# Mutating a nanobody against prefoldin subunit 1

A helical surface rich in lysine and glutamate poses an awkward chemical problem. Its charged groups are flexible and well hydrated, and opposite charges lie so close together that a binder approaching one often meets another. The site considered here, on bovine prefoldin subunit 1, mixes such residues with a few leucines and a tyrosine.

Target sequence: AAPVDLELKKAFTELQAKVIDTQQKVKLADVQIEQLNRTKKHAHLTDTEIMTLVDETNMYEGVGRMFILQSKEAIHNQLLEKQKIAEEKIKELEQKKSYLERSVKEAEDNIREMLMARRAQ

Starting nanobody sequence: EVKLVESGGGLVQPGGSLRLSCAASGRTSSLEMIGWYRQTPGKQRDLVAGIFSNGIKIYGDSVKGRFTISRDNTKNTVYLQMNSLKPEDTAVYYCAADLDVMGGSSEPDYWGQGTQVTVSS

Modelled complex:
């Protein structure tokens, strides 16, 4: 029987560790994505509630209505910006997940190439 | 340790182009990502572009189609080609690098000093 191929054994051990490590990192990214989605939902609900409350108040005040409408638009734009920032961060995190998953696949492919090279001998 | 040095910033008219360079030195072989962030006064830094160790590129929504990230074959220098520049691209541009994508933080581990890009008539 041939001696144990220590280089190949080491590569498999490193792949196993890489898979476990990647699973933890993907889970961390998913937790952060979930938190960002909650931030978006909260900002959206806050925007909706402020718009409803301000509209009801406007029925009773003339000059105050103009000031409230200006503040309402400013708050609305602020809440939309908050949602946009969260969306952009989610996209960044999804791309990092894709990189991590591809990195594991490349390690698997490298081991396959090592096996193919050894069999060609 | 890793040291990042940016260059290529300056003043340019709208519609113009600039090419930023980021020279990395030190233990650069272990970097998983090198990229560019930008910061305008009063705002957080935003991802502009990044390139992962496996060649995958990512871009922020506001620059996609106009900016191109690339890497020297030696992997010691990363470039940002900025075309069709707009006044809203005015910012300090930072080179940033990450040793371990999602390895405890979603923020880059190393930052350069920054280079000013100003787009003005």
């Amino acid at each position: 029987a041939a001696p144990v191929d220590l280089e190949l054994k080491k590569a498999f051990t490193e792949l196993q560790a890489k898979v476990i490590d990647t699973q933890q990192k993907v889970k961390l990214a998913d937790v952060q994505i979930e938190q960002l989605n909650r931030t978006k939902k909260h900002a959206h609900l806050t925007d909706t509630e402020i718009m409803t409350l301000v509209d009801e108040t406007n029925m009773y005040e003339g000059v105050g209505r103009m000031f409230i409408l200006q503040s309402k638009e400013a708050i609305h734009n602020q809440l939309l910006e908050k949602q946009k920032i969260a969306e952009e961060k989610i996209k960044e995190l999804e791309q990092k997940k894709s990189y991590l998953e591809r990195s594991v696949k490349e390690a698997e492919d490298n081991i396959r190439e090592m096996l193919m090279a050894r069999r060609a001998q | 340790e890793v040291k990042l040095v940016e260059s290529g910033g300056g003043l340019v008219q709208p519609g113009g182009s600039l090419r930023l360079s980021c020279a990395a030195s030190g233990r650069t072989s272990s970097l998983e990502m090198i990229g560019w962030y930008r910061q305008t006064p009063g705002k957080q830094r935003d991802l502009v572009a990044g390139i992962f160790s496996n060649g995958i590129k990512i871009y922020g929504d506001s620059v996609k189609g106009r900016f191109t990230i690339s890497r020297d074959n030696t992997k010691n220098t990363v470039y940002l080609q900025m075309n069709s520049l707009k006044p809203e691209d005015t910012a300090v541009y930072y080179c940033a690098a990450d040793l371990d994508v999602m390895g405890g933080s979603s923020e880059p581990d190393y930052w350069g000093q920054g280079t000013q890009v100003t787009v003005s008539s």

Numbering runs sequentially along each chain and follows no antibody scheme. All structures and binding outcomes here are computed, not measured.

In the starting model, the binder's CDR2 gathers around target Tyr99, while Met102 of CDR3 lies across target Lys25, Leu28, Ala29, Leu93, Lys96 and Leu100. Binder Asp61, Asp100 and Glu107 form salt bridges with target Lys91, Lys25 and Lys89, respectively. Each design is built on and compared with the baseline, the best design so far.

## S106H

Predicted binding after S106H is about unchanged. In CDR3, histidine keeps serine's backbone hydrogen bond to target Lys96, adds a hydrogen bond to target Gln32 and rests against target Lys89 and Leu93. Binder Tyr37 meanwhile loses its hydrogen bond to target Glu92, which may offset the gains. Serine stays.

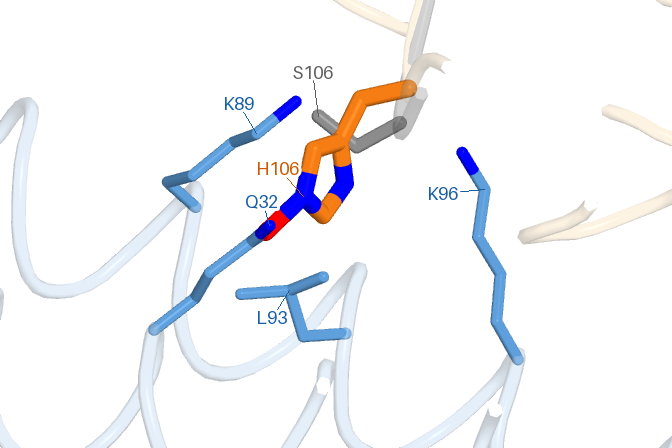
S106H is shown with the old side chain in gray, the new one in orange, and target Gln32, Lys89, Leu93 and Lys96 in blue. Throughout, dashed lines are the polar contacts of just the one model drawn; only those that persist from model to model count as bonds in the text.

## G104D and S106P

For G104D with S106P, the model expects binding to hold. In CDR3, Gly104 only grazes target Leu28, and the aspartate replacing it finds no lasting partner. Pro106 keeps the backbone bond to target Lys96 and touches target Gln32. In the framework, Lys43 gains contact with target Glu81, but Asp46 and Asp61 come near target Glu81 and Glu87, where like charges may cancel any benefit. Neither mutation is kept.

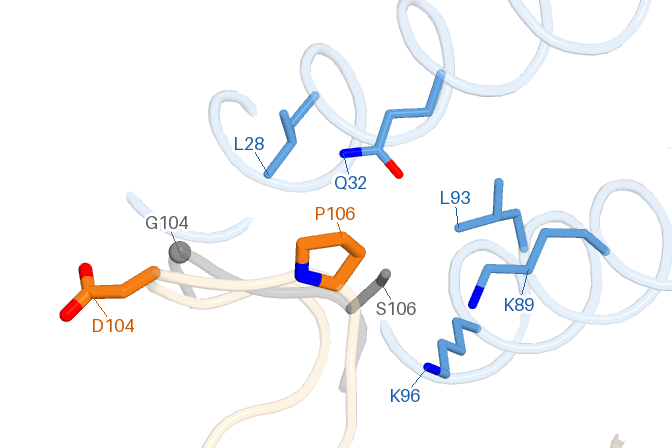
G104D and S106P appear with target Leu28, Gln32, Lys89, Leu93 and Lys96.

## I56W

For the I56W variant, predicted binding deteriorates sharply. Ile56 in CDR2 lies against target Arg102, whereas with tryptophan the nanobody cannot be placed reliably. The large indole may not fit here, although so uncertain a structure cannot establish a clash. Isoleucine stays.

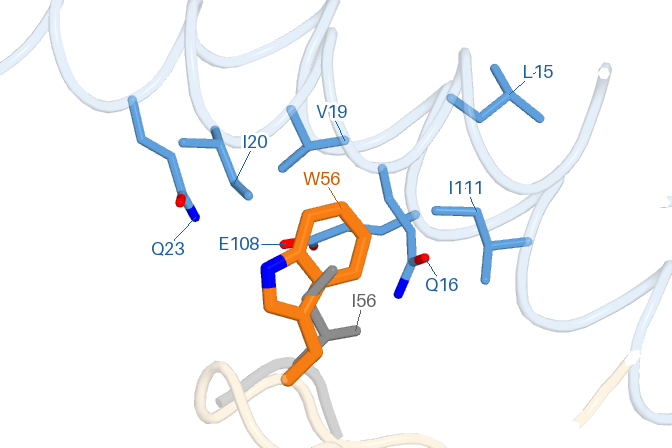
I56W is drawn with the baseline binder superimposed, near target residues including Leu15, Val19, Glu108 and Ile111.

## I56D and V101F

The computed outlook for I56D with V101F is strongly negative. In the baseline, binder Ile56 contacts target Arg102, and Val101 of CDR3 contacts target Lys96 and Tyr99. The double mutant has no trustworthy docking arrangement. Lost nonpolar contact at 56 or added bulk at 101 could be responsible, and this design cannot separate them. Both are dropped.

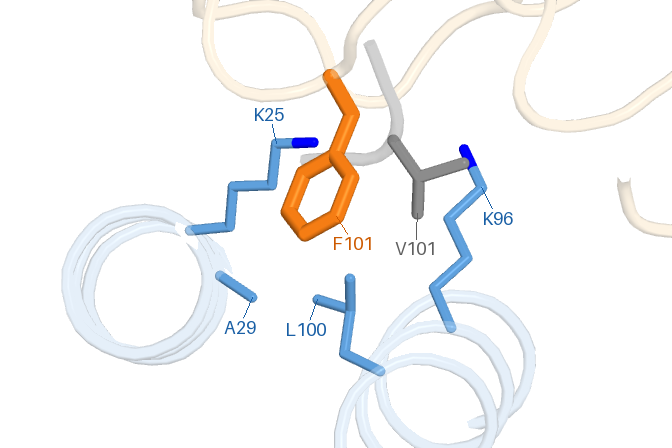
V101F is drawn with the baseline binder superimposed, alongside target Lys25, Ala29, Lys96 and Leu100.

## S53N

S53N moves predicted binding up from the baseline. Like serine, asparagine at this CDR2 position hydrogen-bonds to target Tyr99, and now Glu32 of CDR1 does so too. The longer amide side chain, able both to donate and to accept, may support a better polar network around the tyrosine. This design becomes the baseline.

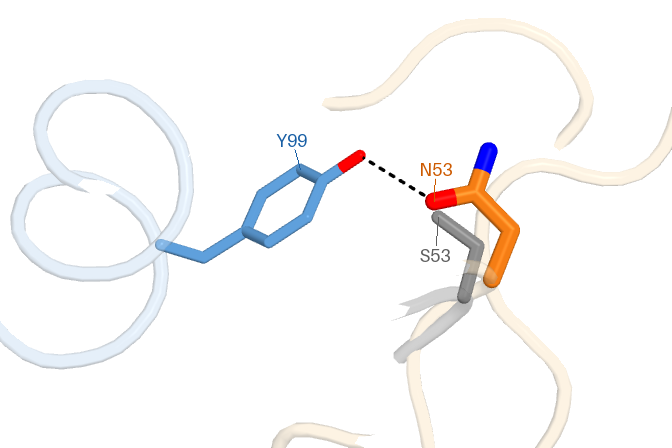
S53N is shown beside target Tyr99.

## F52I

The modelled verdict on F52I is weaker binding. Phe52 in CDR2 lies against target Tyr99, but the mutant docks differently, with Ile52 meeting target Leu115. A branched aliphatic group is hydrophobic, yet it lacks the flat ring that probably suits the tyrosine. Phenylalanine stays.

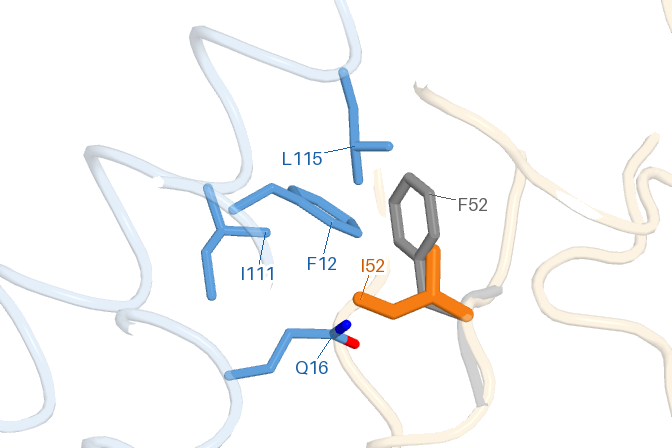
F52I is drawn with the baseline binder superimposed, among target Phe12, Gln16, Ile111 and Leu115.

## Y59H

Binding after Y59H is predicted to be much the same. Tyr59 in CDR2 makes a backbone hydrogen bond to target Gln95, which histidine merely brushes. That bond seems to contribute little, and the mutation is not kept.

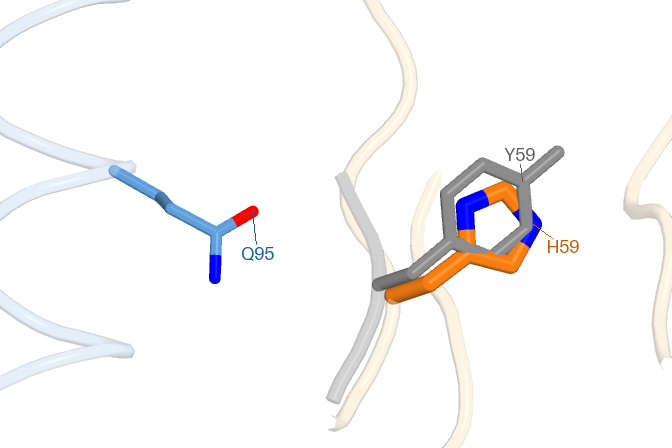
Y59H is shown beside target Gln95.

## D100Q

For D100Q, the model expects binding to stay level. Asp100 in CDR3 pairs with target Lys25 but also sits near the like-charged target Asp21. Neutral glutamine removes that repulsion and trades the salt bridge for a hydrogen bond, plausibly an even exchange. Other contacts also shuffle: target Lys96, for example, gains a salt bridge with binder Asp98 and loses contact with binder Met102. Aspartate stays.

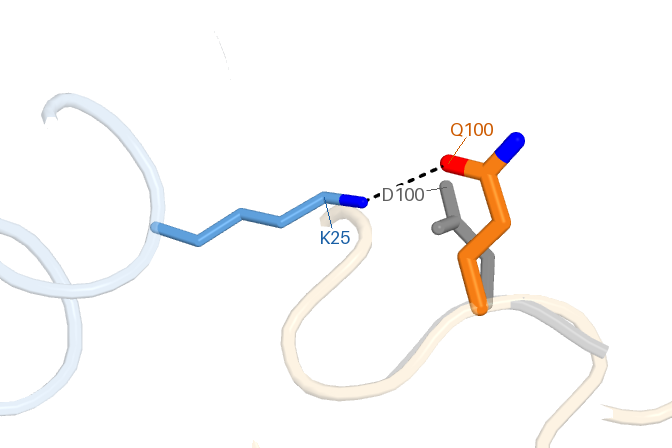
D100Q is shown beside target Lys25.

## I56L

For the I56L variant, predicted binding persists about unchanged. Where isoleucine touches target Arg102, leucine leans on target Tyr99, as binder Asn53 now does. Against this, binder Glu32, Lys43 and Asn54 lose polar links to target Tyr99, Glu81 and Glu106, respectively. A similarly sized aliphatic residue appears tolerable here, but the baseline stands.

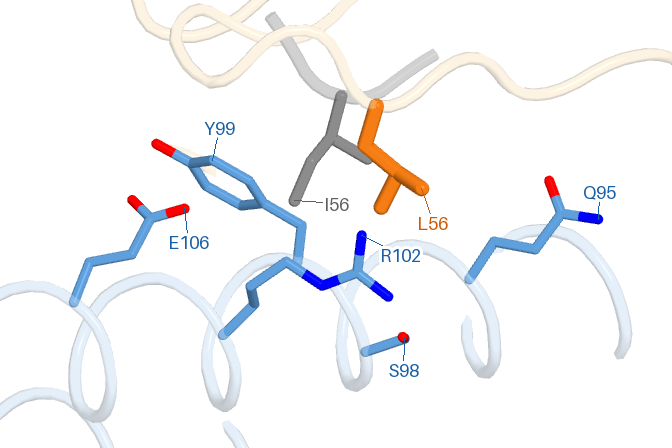
I56L appears with target Gln95, Ser98, Tyr99, Arg102 and Glu106.

## T28I

The computed outlook for T28I is neutral. Neither residue at this CDR1 position keeps in touch with the target. Binder Met102 loses contact with target Leu28, and binder Ser106 loses a hydrogen bond to target Gln32, without evident cost. Threonine stays.

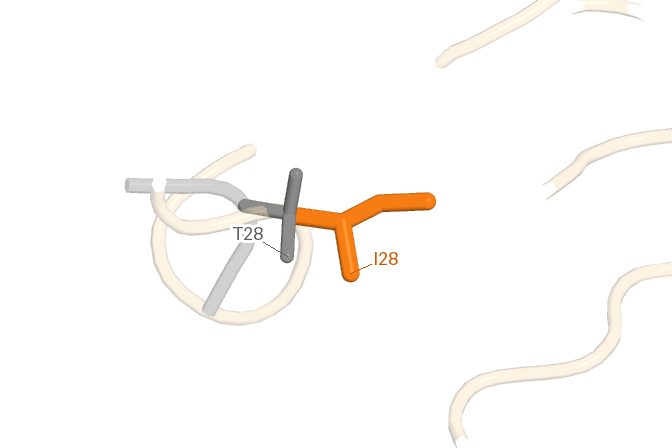
T28I is shown with no target residue near enough to draw.

## F52L and I56L

Together, F52L and I56L send predicted binding far below the baseline. The nanobody docks differently: position 52 leaves target Tyr99 for Phe12 and Leu115, and position 56 leaves target Arg102 for Glu108 and Ile111. Since I56L alone is tolerated, suspicion falls on the missing ring. The pair is discarded.

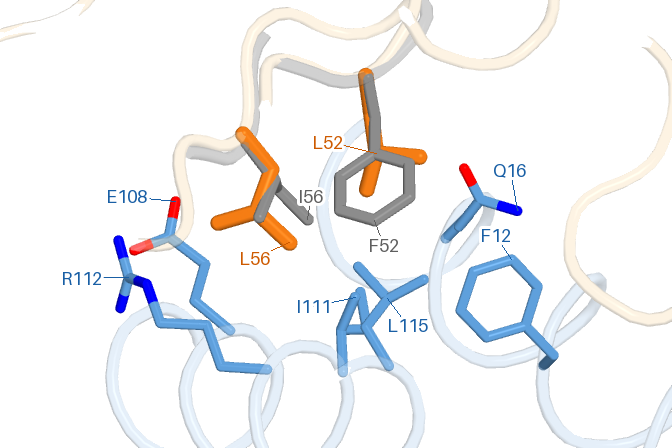
F52L and I56L are drawn with the baseline binder superimposed, near target residues including Phe12, Glu108, Ile111 and Leu115.

## F52L

The modelled verdict on F52L alone is much weaker binding. The docking again changes, with Leu52 against target Phe12 and Leu115 instead of Tyr99, so this mutation suffices for a large loss. Taken with F52I, it suggests that aromatic shape helps hold the nanobody at this site. Phe52 remains.

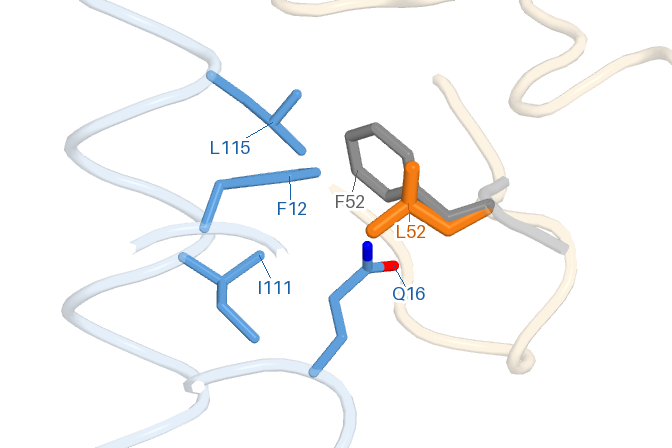
F52L is drawn with the baseline binder superimposed, among target Phe12, Gln16, Ile111 and Leu115.

## N54D and K57P

Predicted binding after N54D and K57P, both in CDR2, is improved. Binder Asn54 touches target Tyr99 and hydrogen-bonds to target Glu106. Aspartate keeps the tyrosine contact and instead forms a salt bridge with target Arg102. Position 57 has no lasting target contact before or after, though proline might stiffen the loop.

The new charge pair is an appealing explanation, but neither mutation is tested alone. The gain comes despite binder Tyr37 and Tyr59 losing hydrogen bonds to target Glu92 and Gln95. Both mutations join S53N in the baseline.

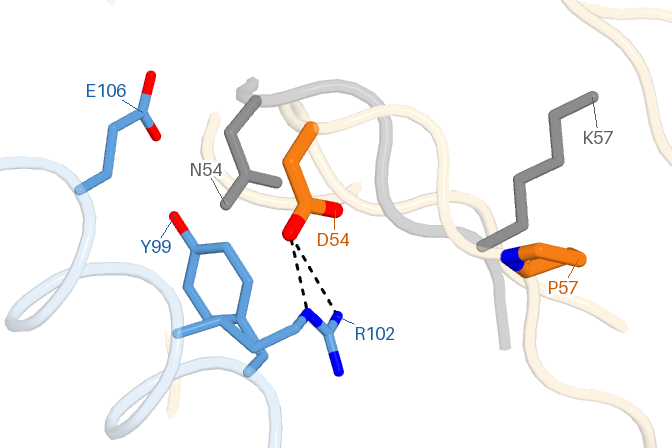
N54D and K57P appear with target Tyr99, Arg102 and Glu106.

## I56L beside Asp54 and Pro57

For I56L in this altered loop, the model expects binding to hold. Leucine now preserves isoleucine's contact with target Arg102, and binder Ile58 gains one with target Glu92. The two isomers again seem interchangeable, and isoleucine stays.

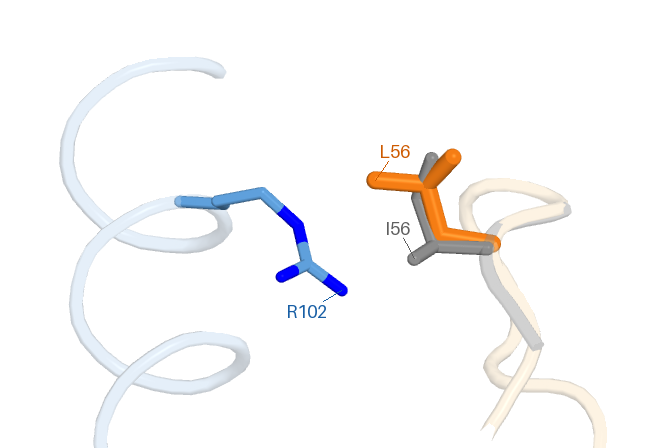
I56L is shown beside target Arg102.

## E107G

For the E107G variant, predicted binding deteriorates greatly. Local contacts do not explain this: in the current baseline, Glu107 of CDR3 has no stable target partner, and glycine only skims target Lys89.

Farther away, binder Glu32 leaves target Tyr99 for Lys25 and nearby Asp21, binder Asn53 loses its bond to that tyrosine, and binder Phe52 loses contact with target Lys96. Glycine may loosen CDR3 and so disturb the wider interface. Glutamate stays.

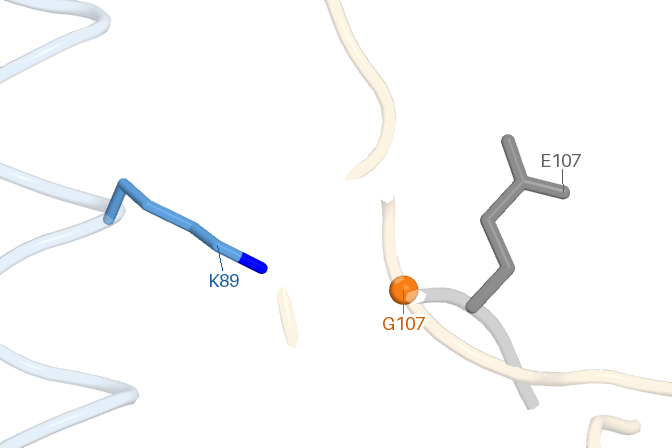
E107G is shown beside target Lys89.

## D98E

The computed outlook for D98E is slightly positive. Asp98 in CDR3 hardly reaches target Lys96, whereas glutamate, one methylene longer, forms a salt bridge with it. The carboxylate also approaches target Glu92, which may limit the benefit. The mutation is kept.

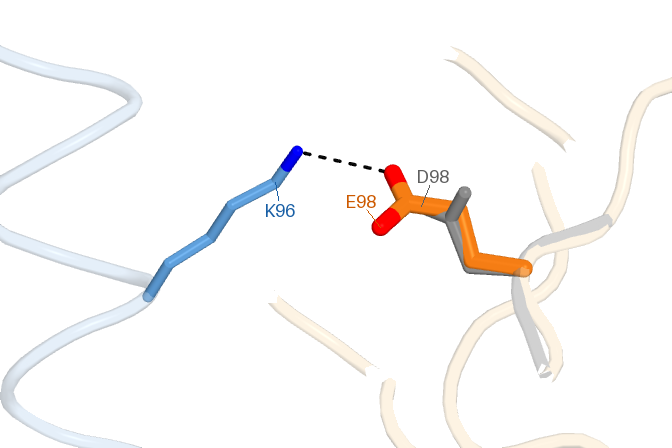
D98E is shown beside target Lys96.

## The resulting design and what the target favors

The best design carries S53N, N54D, K57P and D98E. It is predicted to bind far better than the starting nanobody, with a confidently modelled interface.

Final sequence: EVKLVESGGGLVQPGGSLRLSCAASGRTSSLEMIGWYRQTPGKQRDLVAGIFNDGIPIYGDSVKGRFTISRDNTKNTVYLQMNSLKPEDTAVYYCAAELDVMGGSSEPDYWGQGTQVTVSS

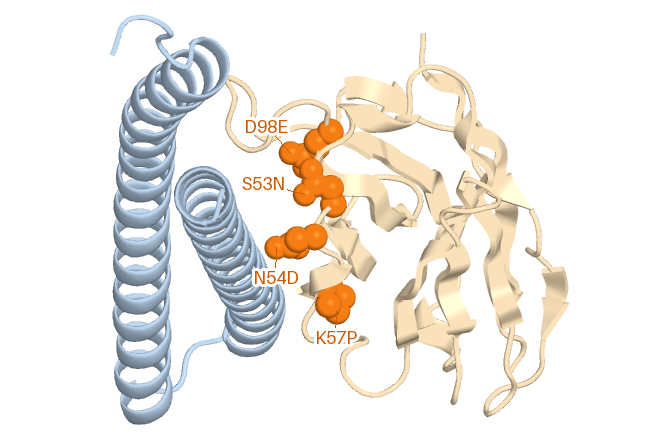
The whole final complex shows the target in pale blue, the binder in pale orange and the side chains that differ from the start as orange spheres.

The predictions favor a binder built around target Tyr99, with an aromatic ring at 52, a hydrogen-bonding amide at 53, and support from binder Glu32 and Val101. Beside target Arg102, they favor a medium-sized aliphatic residue at 56 and aspartate at 54, the latter tested only with Pro57. In CDR3, Met102 covers the target's leucine patch, though no alternative is tested there, and an acid at 98 does slightly better when long enough to reach target Lys96. Position 100 can meet target Lys25 with either aspartate or glutamine.

The predictions argue against leucine or isoleucine at binder position 52, tryptophan at 56, the Asp56 and Phe101 combination, and glycine at 107. Extra contacts at 106 bring no clear reward. The favored changes refine polar pairing while preserving the packing around the target's tyrosine.